Binder mutations against a DUF982 domain-containing protein, worked one at a time

The target is a DUF982 domain-containing protein from Mesorhizobium, and its sequence is: MFGQDSSQILYPEDIDRLCAIFDAVCDRYRILPDSEAALDLAADLVRLFQSGMAGETALRIAAEARLTEPYRLAG
The starting binder, a minibinder, has this sequence: SEEAKEELRRRFREILRELAEEAGEEAEEIADIYIEIFEEAAERIGSPKELMKHFVILVAAHREIVKRLLQ

Modelled complex:
């Protein structure tokens, strides 16, 4: 019923775009790629993309908003 | 270095195998696809630092798939 054949799979061009956004955000906010913050960013980007947000600028803005406002370690 | 890239290749396979084992055969098929994508990226990307970014994105993507399959 759910799970179209390729709907859950990121294609190479999508991966390249997400990596470029990931890299730019990590650079700008001085996030080490092997850090927990980087893992959180990657997960956020993937979730946003799979929810239907395909625009590169929109993805970058949404991911940055999470970093600068609502991201909390206070649990 | 080529040694750093080779280590990323090994760890990628191990992580994807562990995640797929939790979620069954469908997850294993998808893991094989992501492993192939990562290996092709490793062939064209010379920098281990750049390849690490692909590593992180693809691991995150597969974990999201596994979470949905276990749900």
């Amino acid at each position: 019923m759910f799970g179209q054949d390729s709907s859950q799979i990121l294609y190479p061009e999508d991966i390249d775009r997400l990596c470029a956004i990931f890299d730019a955000v990590c650079d700008r906010y001085r996030i080490l790629p092997d850090s927990e913050a980087a893992l959180d960013l990657a997960a956020d980007l993937v979730r946003l993309f799979q929810s239907g947000m395909a625009g590169e600028t929109a993805l970058r803005i949404a991911a940055e908003a999470r970093l600068t406002e609502p991201y909390r370690l206070a649990g | 270095s080529e040694e750093a890239k080779e280590e990323l290749r090994r760890r990628f396979r191990e992580i994807l195998r562990e995640l797929a084992e939790e979620a069954g055969e469908e997850a294993e098929e998808i893991a094989d696809i992501y492993i192939e994508i990562f290996e092709e990226a490793a062939e064209r990307i010379g920098s281990p630092k750049e390849l690490m970014k692909h590593f992180v994105i693809l691991v995150a993507a597969h974990r999201e798939i596994v979470k949905r399959l276990l749900q």
Every structure and every binding outcome described here is computed from modelled complexes of the two proteins; none has been measured.

Take the starting binder as the first baseline and make three mutations: E14R on helix 1, and K53H and I65T on helix 3. Lys53 forms a salt bridge with the target's Asp23 and lies against Phe22, Ile65 rests on the target's Gln8, and Glu14 touches nothing. What does the trio do to predicted binding? The variant comes out far ahead in the prediction, so all three mutations are carried forward. His53 gives up the salt bridge but keeps Phe22 and Asp23 and adds Pro33. The Thr65 side chain hydrogen-bonds to the backbone of Gln8 and to Gln50, which greasy Ile65 could not do. That polar match may help, but the three mutations are not separated.

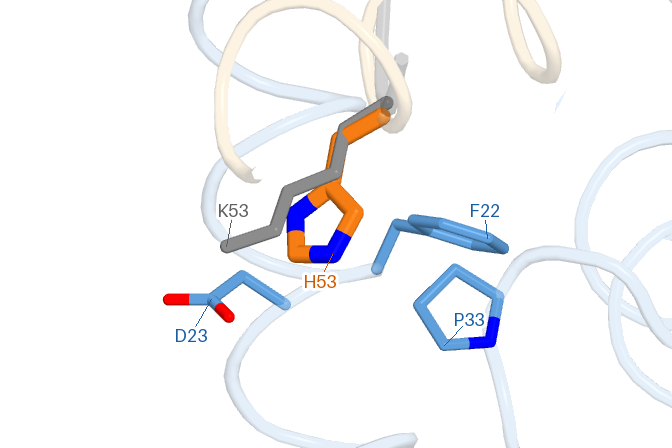
Close-up of K53H, with the old side chain in gray, the new one in orange and the target's Phe22, Asp23 and Pro33 in blue. Here and below, any dashes link polar atoms that lie close in one sampled model; a bond that most other predictions lack is treated as absent in the text.

Now change helix 2 and helix 3 together, with E43R and M52I. Glu43 has no target contact, while Met52 lies against the target's Pro33 and Asp34. Can a branched, shorter side chain replace the methionine? By the score this variant is far inferior, and the baseline stays. In the model the binder shifts: Ile52 now meets Phe22 and Ala42 instead, and Thr65 loses its contacts with Gln8. Perhaps isoleucine is too short to hold the Pro33 side, though E43R changed as well.

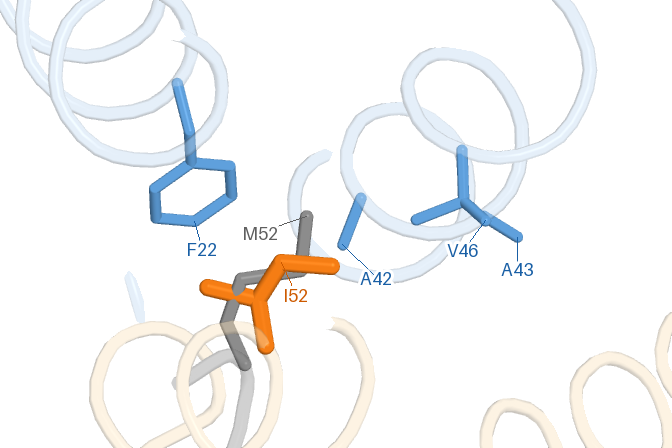
Close-up of M52I, with the old binder laid onto the new pose and the target's Phe22, Ala42, Ala43 and Val46 drawn.

Suppose M52I is tried in other company: K5R on helix 1 and G46D in the loop between helices 2 and 3. Neither Lys5 nor Gly46 touches the target. Does the change of partners matter? This variant too falls far behind in the prediction, and the model no longer settles on a trustworthy placement, so there are no new contacts to read. M52I is common to both setbacks, which casts suspicion on it, but replacing a flexible loop glycine could also do harm.

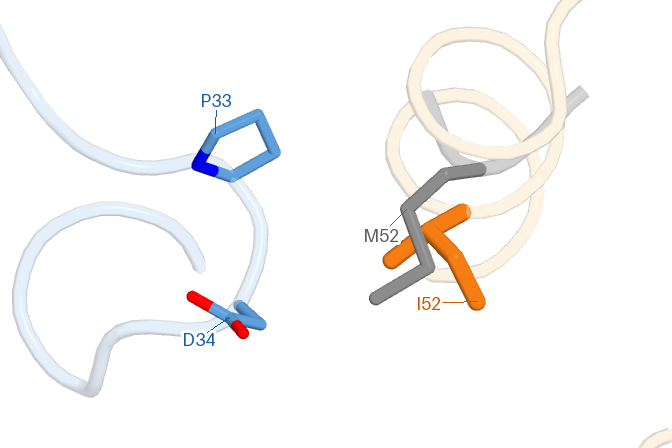
Close-up of M52I, with the variant laid onto the earlier design's pose and the target's Pro33 and Asp34 drawn.

Next, three mutations on helix 3: A60M, A61H and R68H. Ala60 sits against the target's Ala42 and Ala43, Ala61 lies at the margin of Leu10 and Val46, and Arg68 hydrogen-bonds to Gln50 and Ser51. Is there room for larger side chains here? The prediction puts the variant far behind the baseline, again without a reliable placement. The likely trouble is bulk, since two small alanines close to the target both grow, but the loss of Arg68 may contribute.

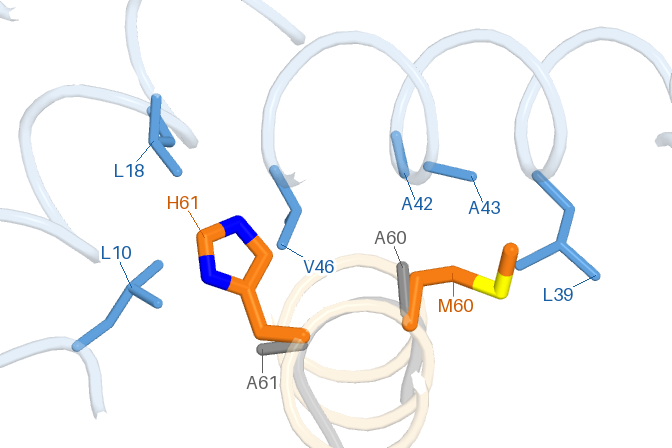
Close-up of A60M and A61H, with the variant laid onto the earlier design's pose and the target's Leu10, Leu18, Leu39, Ala42, Ala43 and Val46 drawn.

What of positions that never meet the target? R10E on helix 1 reverses a charge, and H62F on helix 3 swaps a histidine for a phenylalanine. The pair comes out ahead in the prediction, and both mutations join the baseline. Neither residue touches the target before or after, so the contacts do not explain the gain. An effect within the binder itself is possible, but nothing here shows it.

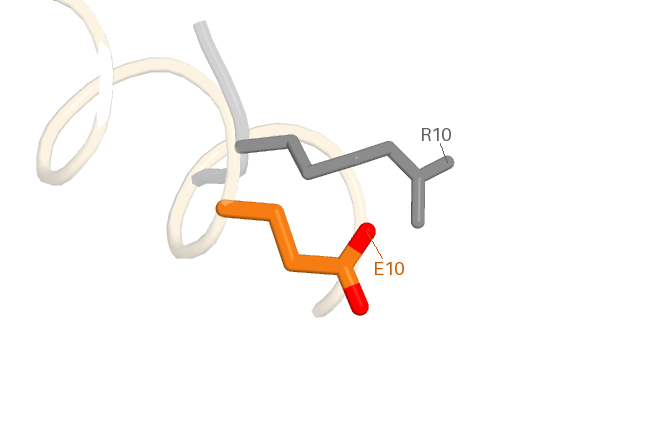
Close-up of R10E, with no target residue close enough to be drawn.

Stay on helix 1 with K5R, which keeps the positive charge, and L19E, which turns a greasy residue into an acidic one. Neither position has a target contact. Does the variant move at all? It is superior by the score, and both mutations are carried forward. The only listed difference at the interface is that the binder's Leu69 no longer rests on Gln8, which hardly accounts for a gain. The reason remains open.

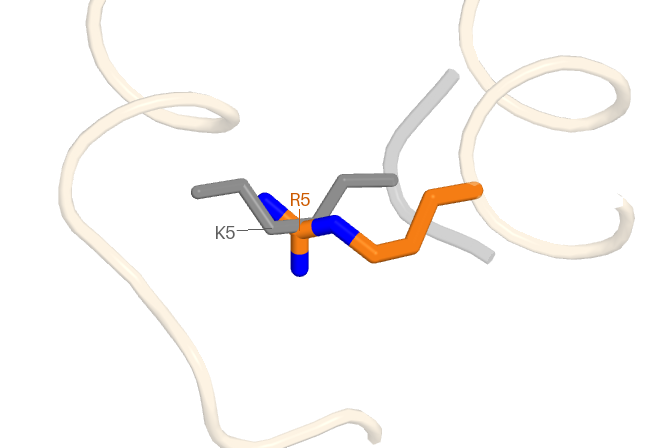
Close-up of K5R, with no target residue close enough to be drawn.

Return to His53, now beside the target's Phe22, Asp23 and Pro33, and enlarge it with H53W. At the same time R68Q shortens Arg68, which lies along Gln8 and Gln50. Does more aromatic surface pay? The variant comes out behind in the prediction, and the baseline is kept. Trp53 holds all three old contacts and adds Cys26, while Gln68 hydrogen-bonds to Gln50 but leaves Gln8. Extra contact at 53 is evidently not enough, and the loss of arginine's reach and charge at 68 may count against the pair.

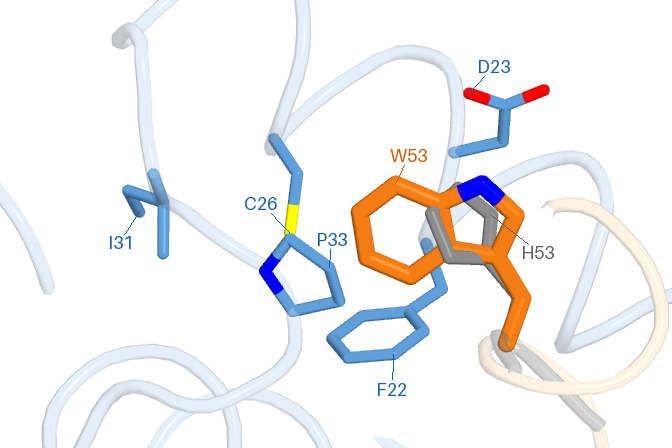
Close-up of H53W, with the target's Phe22, Asp23, Cys26, Ile31 and Pro33 drawn.

Three helix 3 positions change next: K49R, L58Y and E64S. Lys49 forms a salt bridge with the target's Asp27, Leu58 rests on Ile15, and Glu64 lies over Val46 and Arg47 with a salt bridge to Arg47. Which way does the balance tip? The variant is inferior by the score, so the baseline stands. Tyr58 keeps Ile15, but Arg49 loses Asp27 despite its like charge, and Ser64 has only a hydrogen bond to Gln50. The loss of two salt bridges is a plausible cause, shared among the mutations.

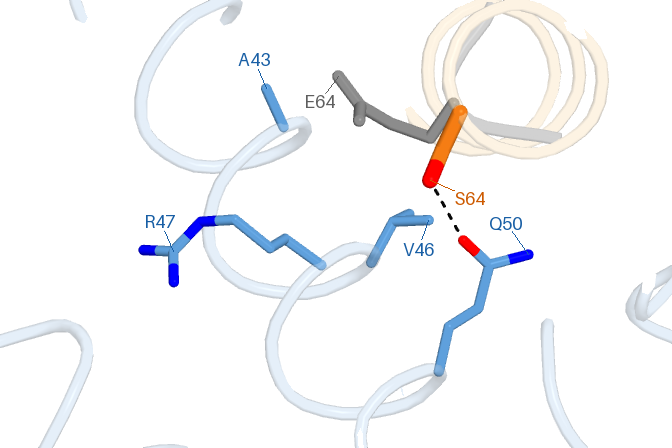
Close-up of E64S, with the target's Ala43, Val46, Arg47 and Gln50 drawn.

At the centre of helix 3, Ile57 fills a greasy patch made by the target's Ile15, Leu18, Cys19, Phe22 and Ala42. Lys67, further along, sits near the like-charged Arg47. What follows from I57F with K67L? The variant drops far behind in the prediction and is set aside. Phe57 reaches Leu18, Ala42 and Val46 but leaves Ile15, Cys19 and Phe22. The broad ring probably fits this patch poorly, though Lys67 changed too.

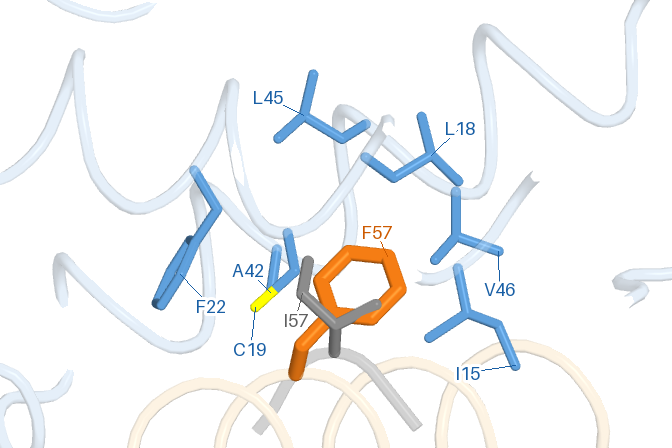
Close-up of I57F, with the target's Ile15, Leu18, Cys19, Phe22, Ala42, Leu45 and Val46 drawn.

Consider proline at the same place: I57P, paired with E25P on helix 2, where Glu25 has no target contact. Can the helices accept it? By the score the variant is far inferior, the model gives no dependable placement, and the baseline remains. Proline tends to break helices, and here it enters two of them, so damage to the binder's own fold is the natural suspect.

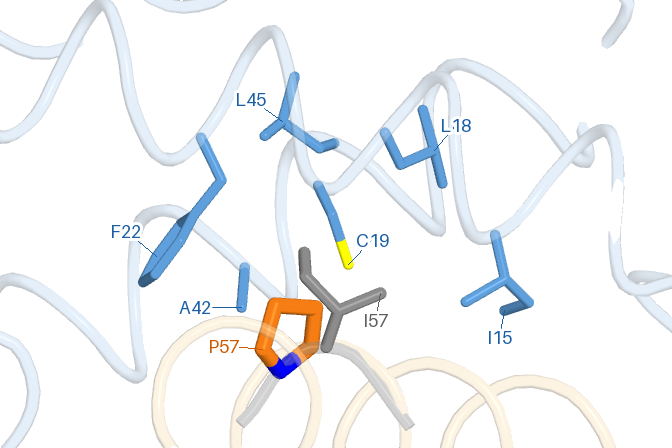
Close-up of I57P, with the variant laid onto the earlier design's pose and the target's Ile15, Leu18, Cys19, Phe22, Ala42 and Leu45 drawn.

What if acid replaces grease? I57E and L58E put two negative charges on helix 3, and I33L alters a helix 2 residue that rests on the target's Ile9. This variant also lands far behind in the prediction, in a different pose, and is not kept. Glu57 retains only Ile15, while Glu58 and Leu33 touch nothing. Charged side chains are poorly suited to a greasy surface, which probably explains much of the loss.

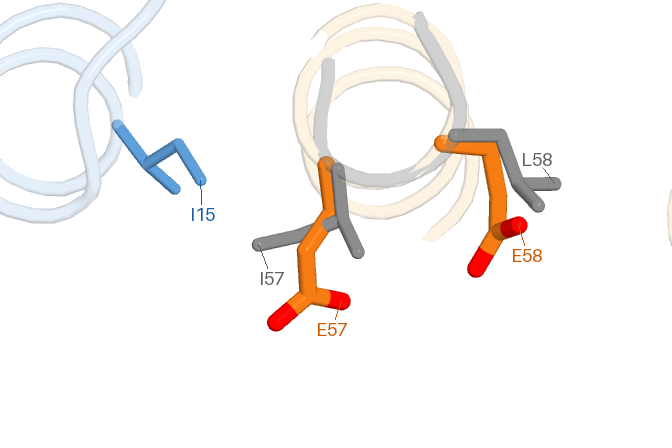
Close-up of I57E and L58E, with the old binder laid onto the new pose and the target's Ile15 drawn.

His54 hydrogen-bonds to the target's Asp16 and lies against Cys19, while Glu64 still pairs with Arg47. How does the interface fare when both become plain and nonpolar, through H54L and E64A? The variant is far inferior by the score, and the baseline holds. Leu54 has only marginal contact with Ile15 and Cys19, and Ala64 little more with Val46 and Gln50. Losing two polar partnerships at once likely costs a good deal, but the shares cannot be divided.

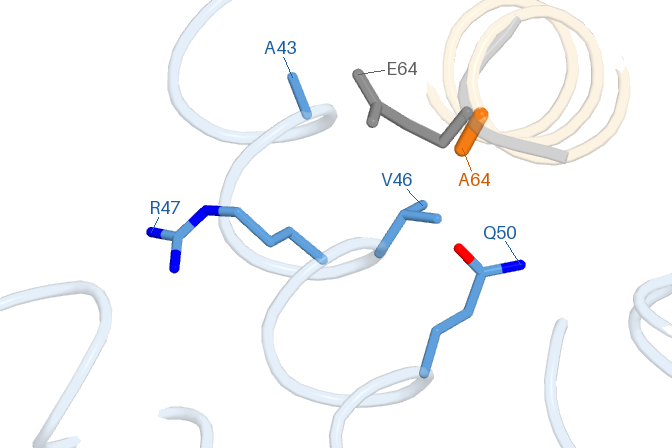
Close-up of E64A, with the target's Ala43, Val46, Arg47 and Gln50 drawn.

Would a gentler swap at 64 do? E64Q keeps nearly the same size but drops the charge. With it come L58F, beside Ile15, and L69V, at a position without steady target contact. The variant comes out behind in the prediction and is not adopted. Phe58 still meets Ile15, and Gln64 still lies on Val46, but the salt bridge to Arg47 is gone. That missing charge is the clearest loss, though not a proven cause.

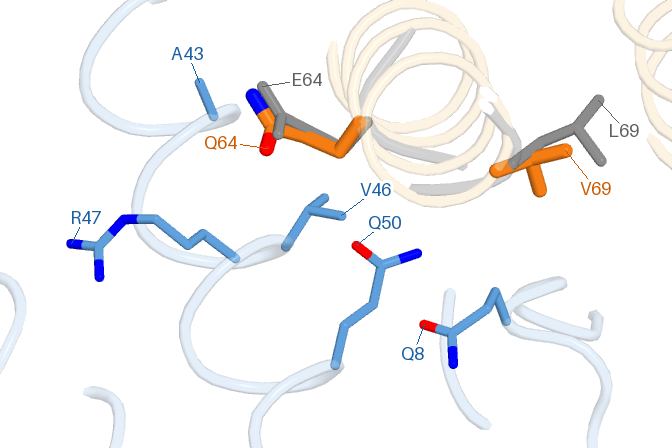
Close-up of E64Q and L69V, with the target's Gln8, Ala43, Val46, Arg47 and Gln50 drawn.

Try size instead of charge: E64W, together with I33M on helix 2 and L69I on helix 3. Can a large aromatic side chain make up for the acid? The prediction places this variant far behind, and the baseline is unchanged. Trp64 covers Val46, Arg47 and Gln50, yet it cannot form the salt bridge. Met33 has only a slight hold on Ile9, and Tyr34 loses its hydrogen bond to the backbone of Leu10. Bulk at 64 may disturb its surroundings.

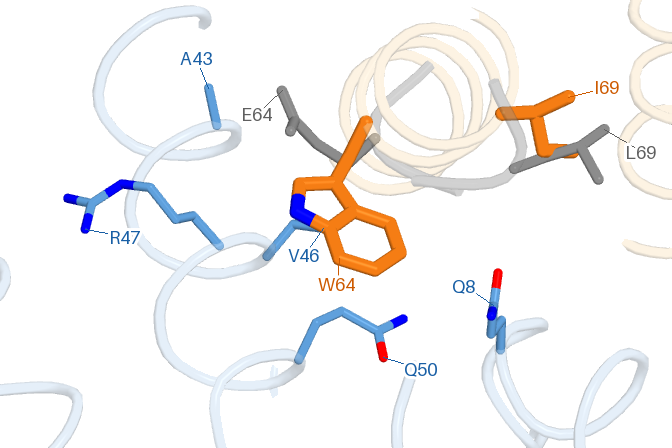
Close-up of E64W and L69I, with the target's Gln8, Ala43, Val46, Arg47 and Gln50 drawn.

Ala60 now touches the target's Ala42 alone. Let A60F fill the space, and let L69T offer a polar group nearby. Do the added contacts help? The variant is far inferior by the score and is dropped. Phe60 gains Leu39, Ala43 and Val46, and Thr69 hydrogen-bonds to Gln8, yet Glu64 loses its salt bridge with Arg47 and Met52 leaves Asp34. A ring this large probably crowds the close approach of the helix.

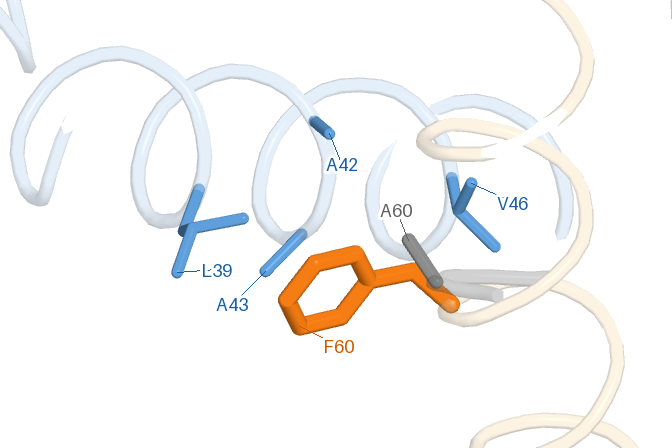
Close-up of A60F, with the target's Leu39, Ala42, Ala43 and Val46 drawn.

Go back to position 57 with a flexible, unbranched side chain, I57M, and pair it again with K67L. Does methionine behave like phenylalanine? It does not: the variant scores about level with the baseline, which stays as it was. Met57 keeps all five of isoleucine's contacts, and Leu67 touches nothing. Since K67L is also present here, it seems unlikely to explain the phenylalanine variant's large loss alone; the shape of residue 57 is the better suspect.

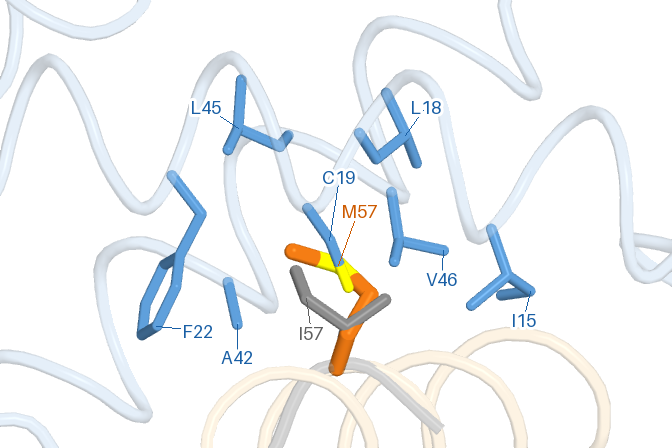
Close-up of I57M, with the target's Ile15, Leu18, Cys19, Phe22, Ala42, Leu45 and Val46 drawn.

Reverse the charge at 64 with E64R, and place a polar residue against the target's Phe22 with V56N. What is the result? The variant falls far behind in the prediction, and neither mutation is kept. Arg64 still lies over Val46 and Arg47 and gains a hydrogen bond to Gln50, while Asn56 keeps Phe22 and hydrogen-bonds to the backbone of Pro33. New hydrogen bonds do not rescue it; two arginines facing each other should repel.

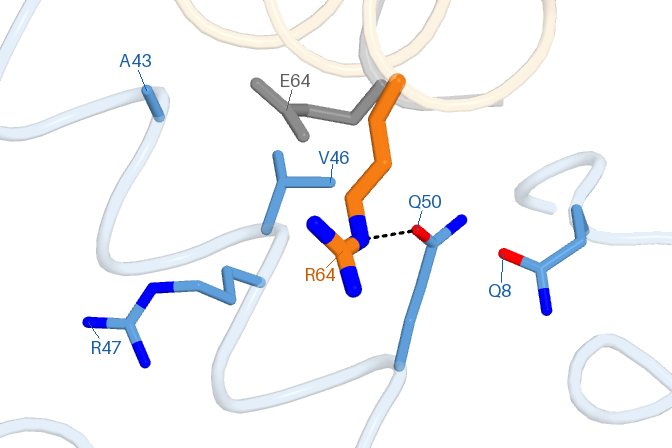
Close-up of E64R, with the target's Gln8, Ala43, Val46, Arg47 and Gln50 drawn.

Finally, Tyr34 on helix 2 lies on the target's Ile9 and Leu10 and hydrogen-bonds to the backbone of Leu10, while Thr65 bonds to Gln8 and Gln50. What do Y34S and T65H change? The variant is inferior by the score, and the baseline stands. Ser34 has only a faint contact with Phe2, and His65 rests on Phe2 without either of threonine's hydrogen bonds. Serine is probably too small to replace tyrosine, though both positions lose something.

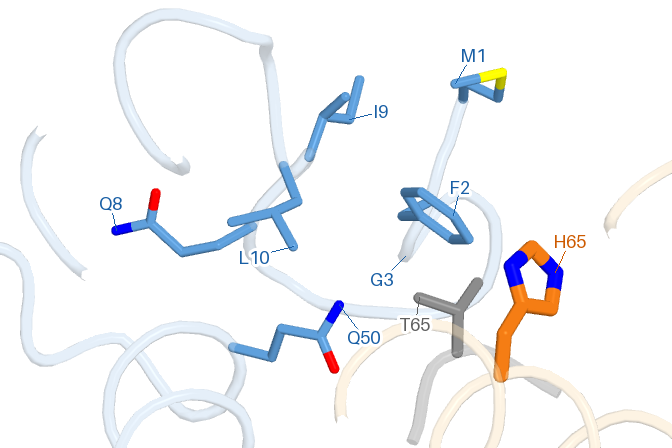
Close-up of T65H, with the target's Met1, Phe2, Gly3, Gln8, Ile9, Leu10 and Gln50 drawn.

The overall best is therefore the baseline carrying K5R, R10E, E14R, L19E, K53H, H62F and I65T, predicted to be far ahead of the starting binder: SEEAREELRERFRRILREEAEEAGEEAEEIADIYIEIFEEAAERIGSPKELMHHFVILVAAFRETVKRLLQ

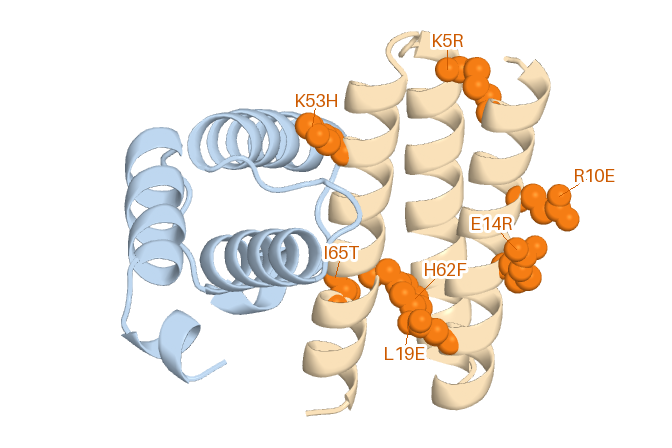
The whole final complex, with the target in pale blue, the binder in pale orange and the side chains that differ from the start shown as orange spheres.

What does this target want from a binder? The predictions favor a helix 3 that carries most of the interface, with helix 2 in support. At its centre, position 57 wants a greasy side chain that fits the patch around Ile15, Leu18, Cys19, Phe22 and Ala42: isoleucine or methionine, not phenylalanine, glutamate or proline. Position 58 favors leucine against Ile15, and 60 favors a small alanine beside Ala42. Position 52 favors methionine near Asp34.

Around that core, charge and polarity matter. Glutamate at 64 pairs with the target's Arg47, and every replacement tried, whether small, neutral, aromatic or basic, came out behind, though always alongside other mutations. Lysine at 49 suits Asp27, histidine at 54 suits Asp16, and threonine at 65 suits Gln8 and Gln50. Histidine at 53 and arginine at 68 also look worth keeping. On helix 2, tyrosine at 34 and isoleucine at 33 cover the Ile9 and Leu10 stretch.

The things to avoid are acid in the greasy patch, bulk at 60, proline within the helices, and trading the charge at 64 for more contact. Most of these lessons rest on mutations made together, so they are leanings rather than rules. The gains from positions away from the target are a reminder that interface contacts do not explain everything in the predictions.